Engineer: The target is an HPt domain-containing protein from Paracoccaceae: MAAITRLEPSESIAVDCSAVATLFRTHGSLLAEDVLMGHVEQITDRIAALDAAIGTPGCAPIAETARMLSGLATEIGLTSLAHTLTAVAQAETAGNHAAVPALWNRVKRIGDLSLVRLWDMPQLRM

The starting nanobody, numbered sequentially along its chain, is: QVQLQESGGGLVQPGGSLRLSCAASGSVSRFNIMGWYRQTPGNQRELVATIRTLGYKEYADSLKGRFTISRENAENTVYLQMNSLKPEDTAIYYCKYTQLPPRSGESEYWGQGTQVTVSS

Modelled complex:
Amino acid sequence: MAAITRLEPSESIAVDCSAVATLFRTHGSLLAEDVLMGHVEQITDRIAALDAAIGTPGCAPIAETARMLSGLATEIGLTSLAHTLTAVAQAETAGNHAAVPALWNRVKRIGDLSLVRLWDMPQLRM
Amino acid sequence: QVQLQESGGGLVQPGGSLRLSCAASGSVSRFNIMGWYRQTPGNQRELVATIRTLGYKEYADSLKGRFTISRENAENTVYLQMNSLKPEDTAIYYCKYTQLPPRSGESEYWGQGTQVTVSS
Repeated sequence: MAAITRLEPSESIAVDCSAVATLFRTHGSLLAEDVLMGHVEQITDRIAALDAAIGTPGCAPIAETARMLSGLATEIGLTSLAHTLTAVAQAETAGNHAAVPALWNRVKRIGDLSLVRLWDMPQLRM
Repeated sequence: QVQLQESGGGLVQPGGSLRLSCAASGSVSRFNIMGWYRQTPGNQRELVATIRTLGYKEYADSLKGRFTISRENAENTVYLQMNSLKPEDTAIYYCKYTQLPPRSGESEYWGQGTQVTVSS
């Protein structure tokens, strides 16, 4: 119980470097950056919109939105973010509303930290 | 480019509180880091706190528990709540804005600074 709880929320931020490399190899630098930034913008906009709904219970389709965002995160290699968003969707679907606020705080932290890992990737640095 | 407007500084007695604000305007990027640094005469600017677009926060270790950073993304504004102020907190407080990704052109911007003075 105790050790498992601490390890999951903040242990590591995984980015699938293969997914990012494939995107750049397939599209070239300019187009790949546009696609990646478009996904990041959509993810961050929707997280911000859902954040308001988390604070106002019963207002939004939290599970469906979290699943959609998990898919977008997966497409650009943000693996830890995708897994955490899936956990939000699963908790909401299961009616485990007590777990959702803590999972949501993890989404926000992992999202911001995932961007740090993404910006450090060689394809984005030149 | 990006302009930063700080406010909220001033004179306060030890143990008091102040709330600083910094509003970003101009070509503000969707992804950014905003934060506060402070400087005393003869010293380099030192980190106080940063906050990222989704709300991830970092603080200088010595200031944890006394200072709280927050942001209002709709207005591109960051706040620093400073509690239990001490004379050693006296400094010019600067807002900093960092555009993400920091790949081309000018990506870091500084405010003009706001004076905080903690004195009996």

Analyst: All structures and effects here are computed, by modelling each complex and comparing the predicted interfaces, and none is measured.

Engineer: What do Y to Q at position 56 and L to N at position 100 do together?

Analyst: The design is predicted to bind much more weakly, so both mutations are dropped. In CDR2, Y56 lies against the target's R109, D112 and L113, with a backbone hydrogen bond to D112, while L100 in CDR3 grazes the target's W119. The mutant has no reliable placement. Losing nonpolar surface may be the cause, but neither mutation can be singled out.

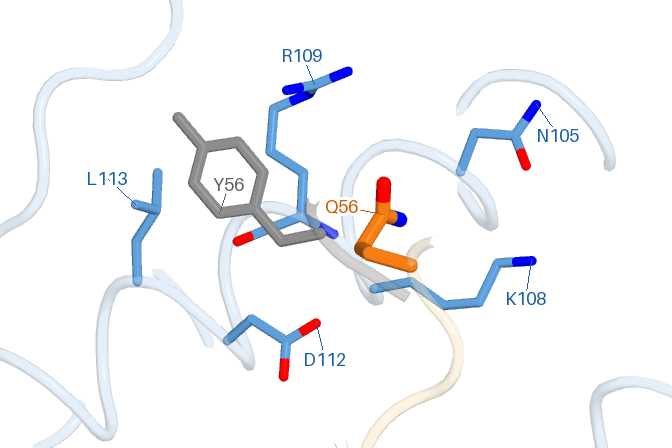
Y to Q at position 56 near the target's R109, D112 and L113, with the old side chain gray, the new one orange and target residues blue. Throughout, dashed lines are the polar contacts of just the one model drawn; the text follows the consensus of the predictions, so the two can differ.

Engineer: What about L to E at position 54?

Analyst: It is predicted to be harmless but no gain, so L54 stays. This CDR2 leucine nestles against the target's T44, I47, G111 and D112. With glutamate the binder shifts, and E54 meets the target's L115 and hydrogen bonds to W119. The backbone bonds from positions 54 and 56 to D112 disappear, but new packing on the target's V116 and L124 may compensate.

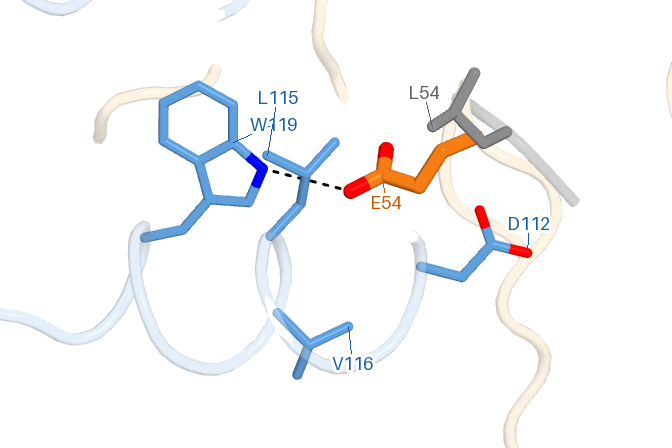
L to E at position 54 near the target's D112, L115, V116 and W119, with the old binder laid onto the new pose.

Engineer: And L to Q at position 54, with R to V at position 103?

Analyst: The predicted effect is negative, and neither is kept. L54's packing gives way to an uncertain pose, while R103 in CDR3 has no lasting target contact to lose. Since glutamate is tolerated at 54, polarity alone is a poor explanation.

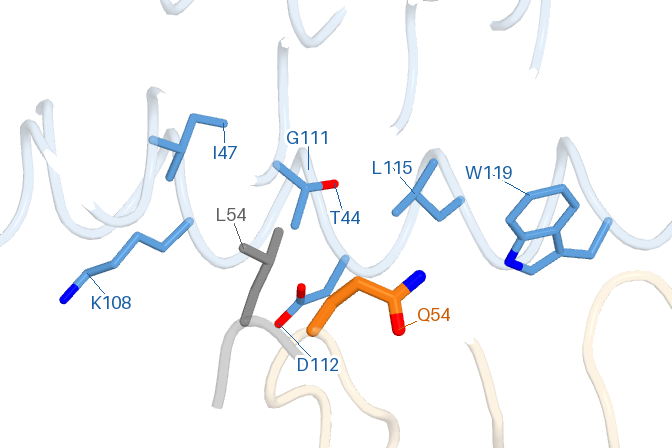
L to Q at position 54 near the target's T44, I47, G111 and D112.

Engineer: How does P to K at position 102 fare?

Analyst: It is predicted to bind more tightly and becomes the best design so far. Neither residue at this CDR3 position touches the target consistently, so contacts don't explain the gain. The pose shifts, perhaps because removing proline frees the loop.

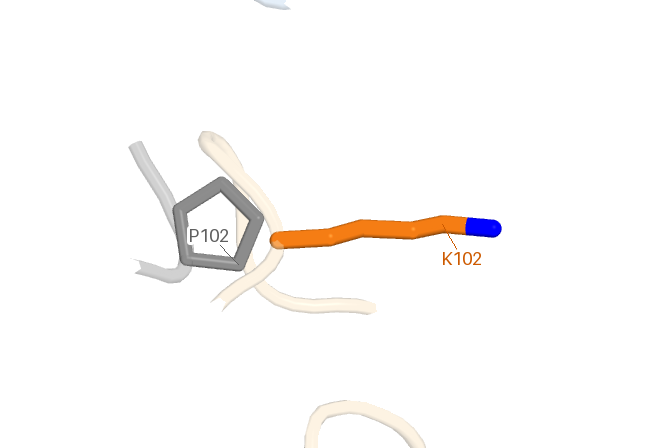
P to K at position 102, with no target residue close enough to be drawn.

Engineer: With K102 in place, what does G to I at position 55 do?

Analyst: The mutation is predicted to be very harmful and is discarded. G55 in CDR2 makes a backbone hydrogen bond to the target's D112, whereas the isoleucine design cannot be placed confidently. Glycine allows backbone angles that other residues resist, which may matter in this loop.

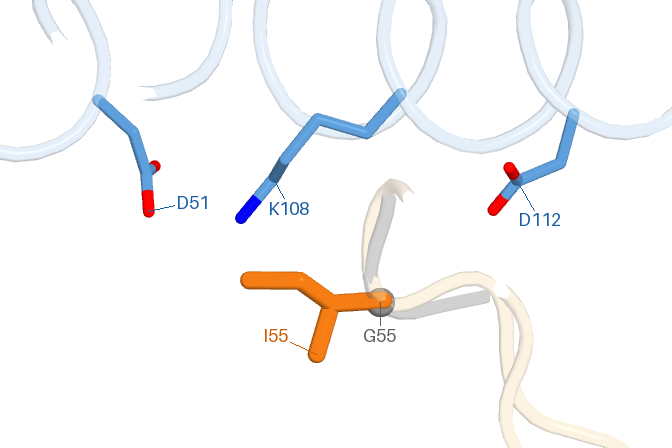
G to I at position 55 near the target's D51, K108 and D112.

Engineer: And G to V at position 55?

Analyst: This too is predicted to bind much more weakly than the best design so far, so G55 remains. Again no dependable pose replaces the one bonded to D112. Valine, like isoleucine, branches next to the backbone and may strain the loop similarly.

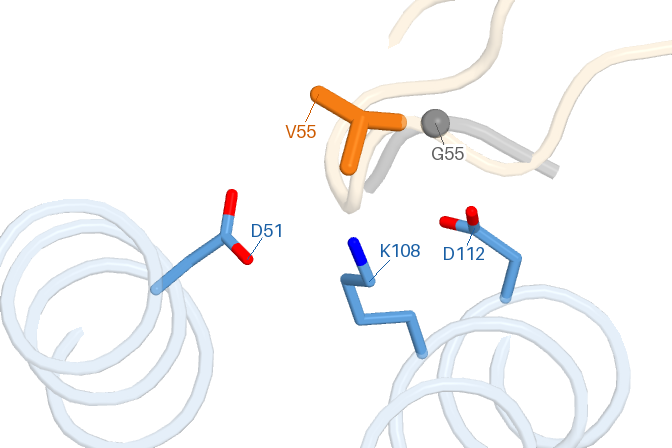
G to V at position 55 near the target's D51, K108 and D112.

Engineer: What happens with T to I at position 53 and G to K at position 55?

Analyst: The predicted effect is positive, making this the best design so far. T53 only brushes the target's D112, but I53 forms a backbone hydrogen bond to it, and K55 retains glycine's. Glycine is therefore not essential. The pair may shape CDR2 to fit the aspartate better, though this design cannot divide the credit.

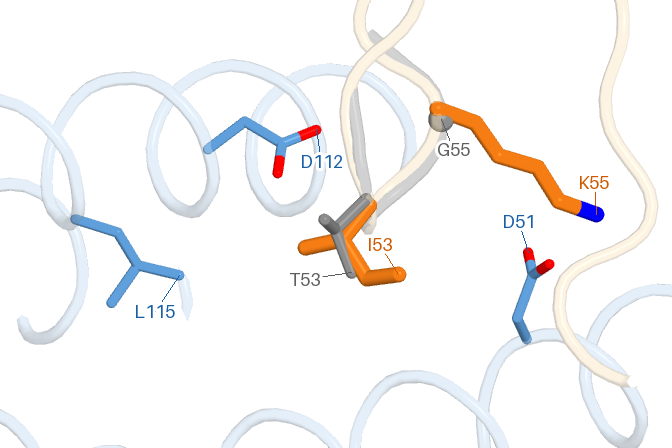
T to I at position 53 and G to K at position 55 near the target's D51, D112 and L115.

Engineer: Building on that, what about L to M at position 100?

Analyst: Predicted binding is essentially unchanged, and L100 stays. Both side chains rest on the target's W119, as expected for hydrophobic residues of similar size. The binder's R30 loses a hydrogen bond to the target's T44, with no evident net cost.

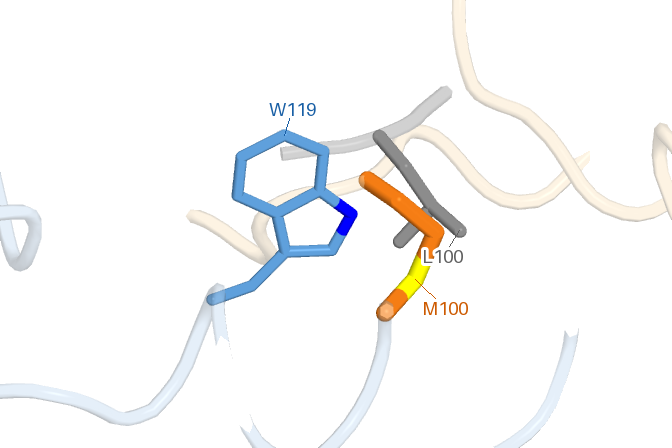
L to M at position 100 beside the target's W119.

Engineer: What if I goes back to T at position 53?

Analyst: That is predicted to be very harmful, so I53 is retained. The pose in which its backbone bonds to the target's D112 gives way to an unreliable one. K55 thus seems to depend on I53. All the replacements for G55 fare badly alongside T53, so branching alone need not explain the isoleucine and valine results.

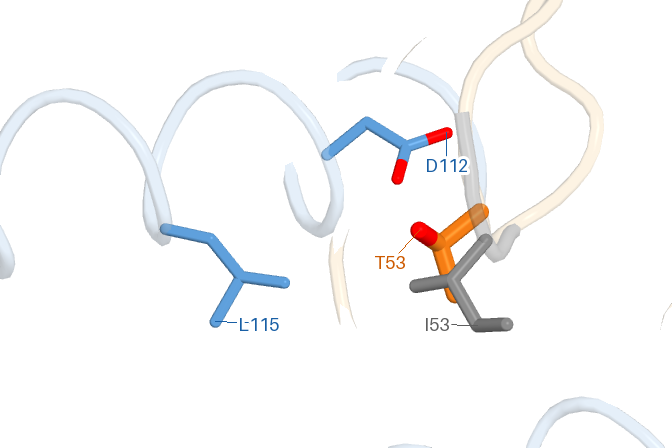
I to T at position 53 near the target's D112 and L115.

Engineer: How about R to N at position 52, with L to Q at position 54?

Analyst: Much weaker binding is predicted, and both are set aside. R52 in CDR2 leans on the target's D112, and L54 fills the patch by T44 and I47, but the mutant finds no convincing position. Both designs containing Q54 lose ground, though each carries another mutation.

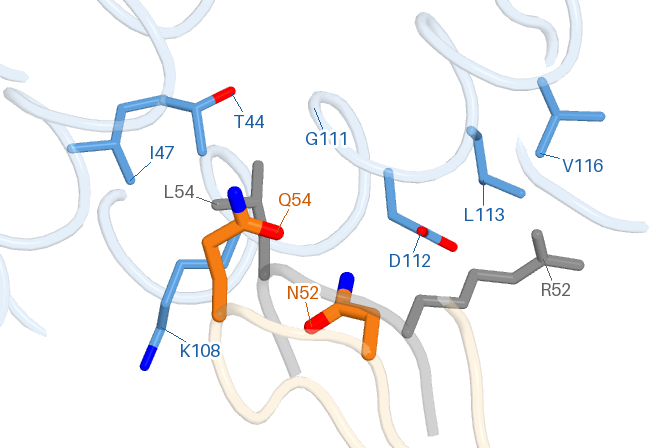
R to N at position 52 and L to Q at position 54 near the target's T44, I47, D112 and V116.

Engineer: What does R to Y at position 52 do?

Analyst: It is predicted to bind much more tightly and is now the best design so far. Arginine contacts the target's D112, while tyrosine, in a shifted pose, covers both D112 and V116. A broad ring probably suits this partly hydrophobic helix face better than a flexible, charged side chain.

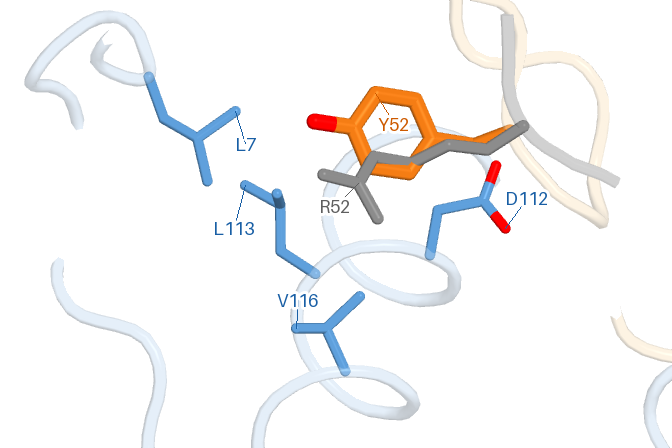
R to Y at position 52 near the target's D112, L113 and V116.

Engineer: With Y52 kept, what about P to S at position 101?

Analyst: This mutation is predicted to be helpful and joins the best design so far. Serine only skims the target's W119, which proline sits against, and the binder's F31 loses contact with the target's M37 and T44. However, L100 gains the target's L115 and V116, and R103 hydrogen bonds to the backbone of its Q123. A more flexible CDR3 may let these neighbors settle in.

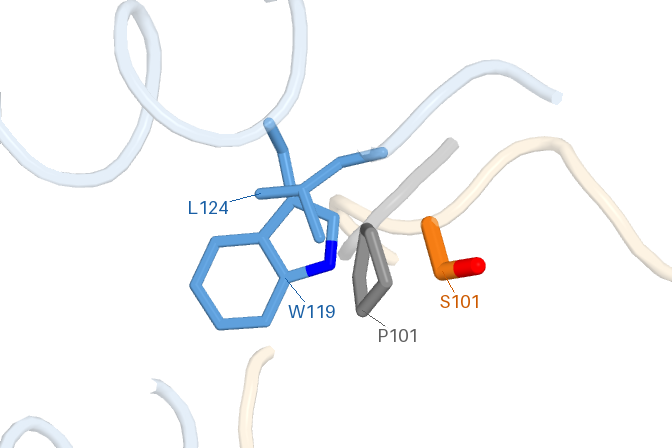
P to S at position 101 near the target's W119 and L124.

Engineer: And R to P at position 30?

Analyst: The predicted effect is strongly negative, so R30 stays. This CDR1 arginine makes a salt bridge with the target's D45 and a hydrogen bond to T44, and proline can supply neither. The binder shifts, and R103 loses its links to the target's E33, Q123 and L124. The damage apparently spreads across the interface.

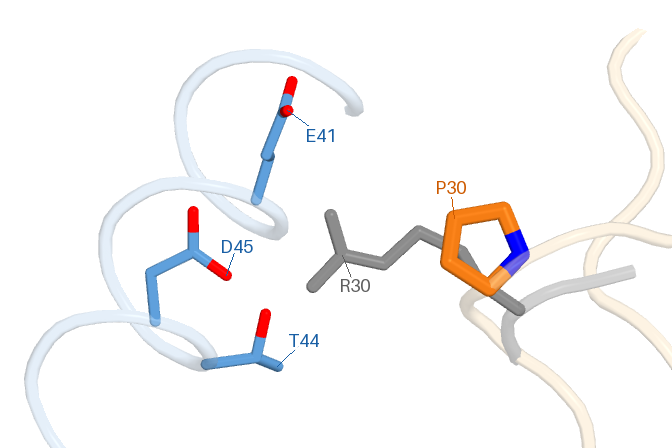
R to P at position 30 near the target's E41, T44 and D45.

Engineer: What about R to N at position 103?

Analyst: The design is predicted to bind more weakly and is not adopted. R103 now forms a salt bridge with the target's E33 and hydrogen bonds to the backbone of Q123, L124 and M126. The shorter, neutral asparagine only grazes that tail. In the shifted pose K102 takes over E33, but L100 leaves the target's L115 and V116. Arginine's reach and charge both seem useful.

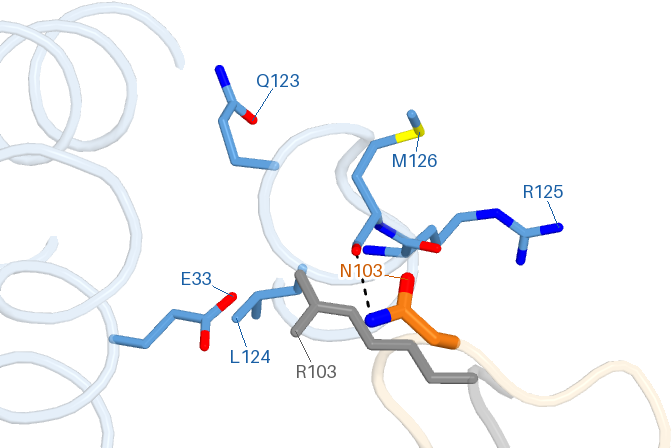
R to N at position 103 near the target's E33, Q123, L124 and M126.

Engineer: And I to V at position 33, with Y to N at position 52?

Analyst: Together they are predicted to be very harmful, and neither is kept. The binder's I33 in CDR1 lightly touches the target's V116, while Y52 spans D112, L113 and V116. The mutant has no trustworthy pose. Losing the ring is the likelier cause, although the mutations are not separated.

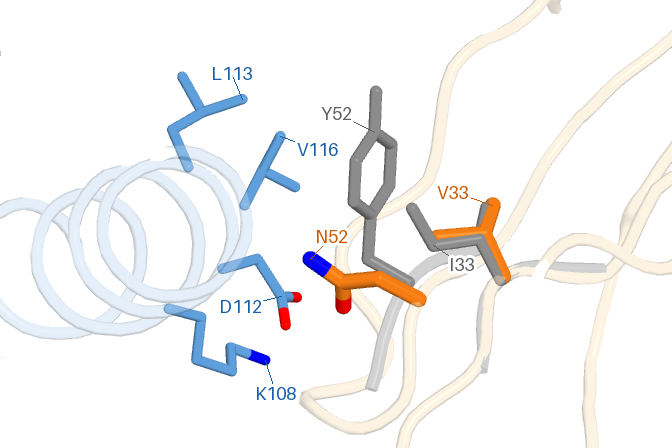
Y to N at position 52 and I to V at position 33 near the target's D112, L113 and V116, with the variant laid onto the earlier design's pose.

Engineer: Which design is best overall?

Analyst: The one with Y52, I53, K55, S101 and K102. It has a confident modelled interface and is predicted to bind much more tightly than the start: QVQLQESGGGLVQPGGSLRLSCAASGSVSRFNIMGWYRQTPGNQRELVATIYILKYKEYADSLKGRFTISRENAENTVYLQMNSLKPEDTAIYYCKYTQLSKRSGESEYWGQGTQVTVSS

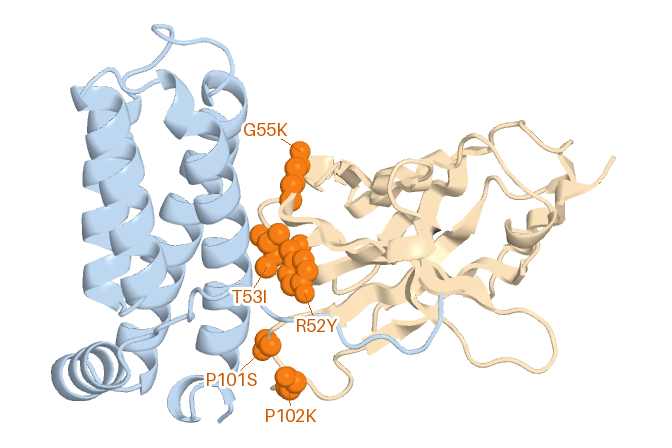
The final complex, with the target pale blue, the binder pale orange and side chains that differ from the start as orange spheres.

Engineer: What does this target want from a binder?

Analyst: The predictions favor a CDR2 whose backbone, from positions 53 to 56, hydrogen bonds to the target's D112. Around it they favor an aromatic ring at 52 over the target's L113 and V116, and isoleucine at 53 when 55 is lysine. The binder's L54 and Y56 add packing, although glutamate is tolerated at 54 in a different pose.

The target's W119 is covered by the binder's F31 and a hydrophobic residue at 100, where leucine and methionine do equally well when compared. Serine at 101 and lysine at 102 are preferred to prolines. Long, positive side chains meet the target's acidic residues: R30 pairs with D45, K102 with D120 and R103 with E33.

The predictions disfavor proline at 30, asparagine at 103, and isoleucine, valine or lysine at 55 alongside T53. N52, Q54, Q56 and N100 also warrant caution, though they appear only in paired mutations.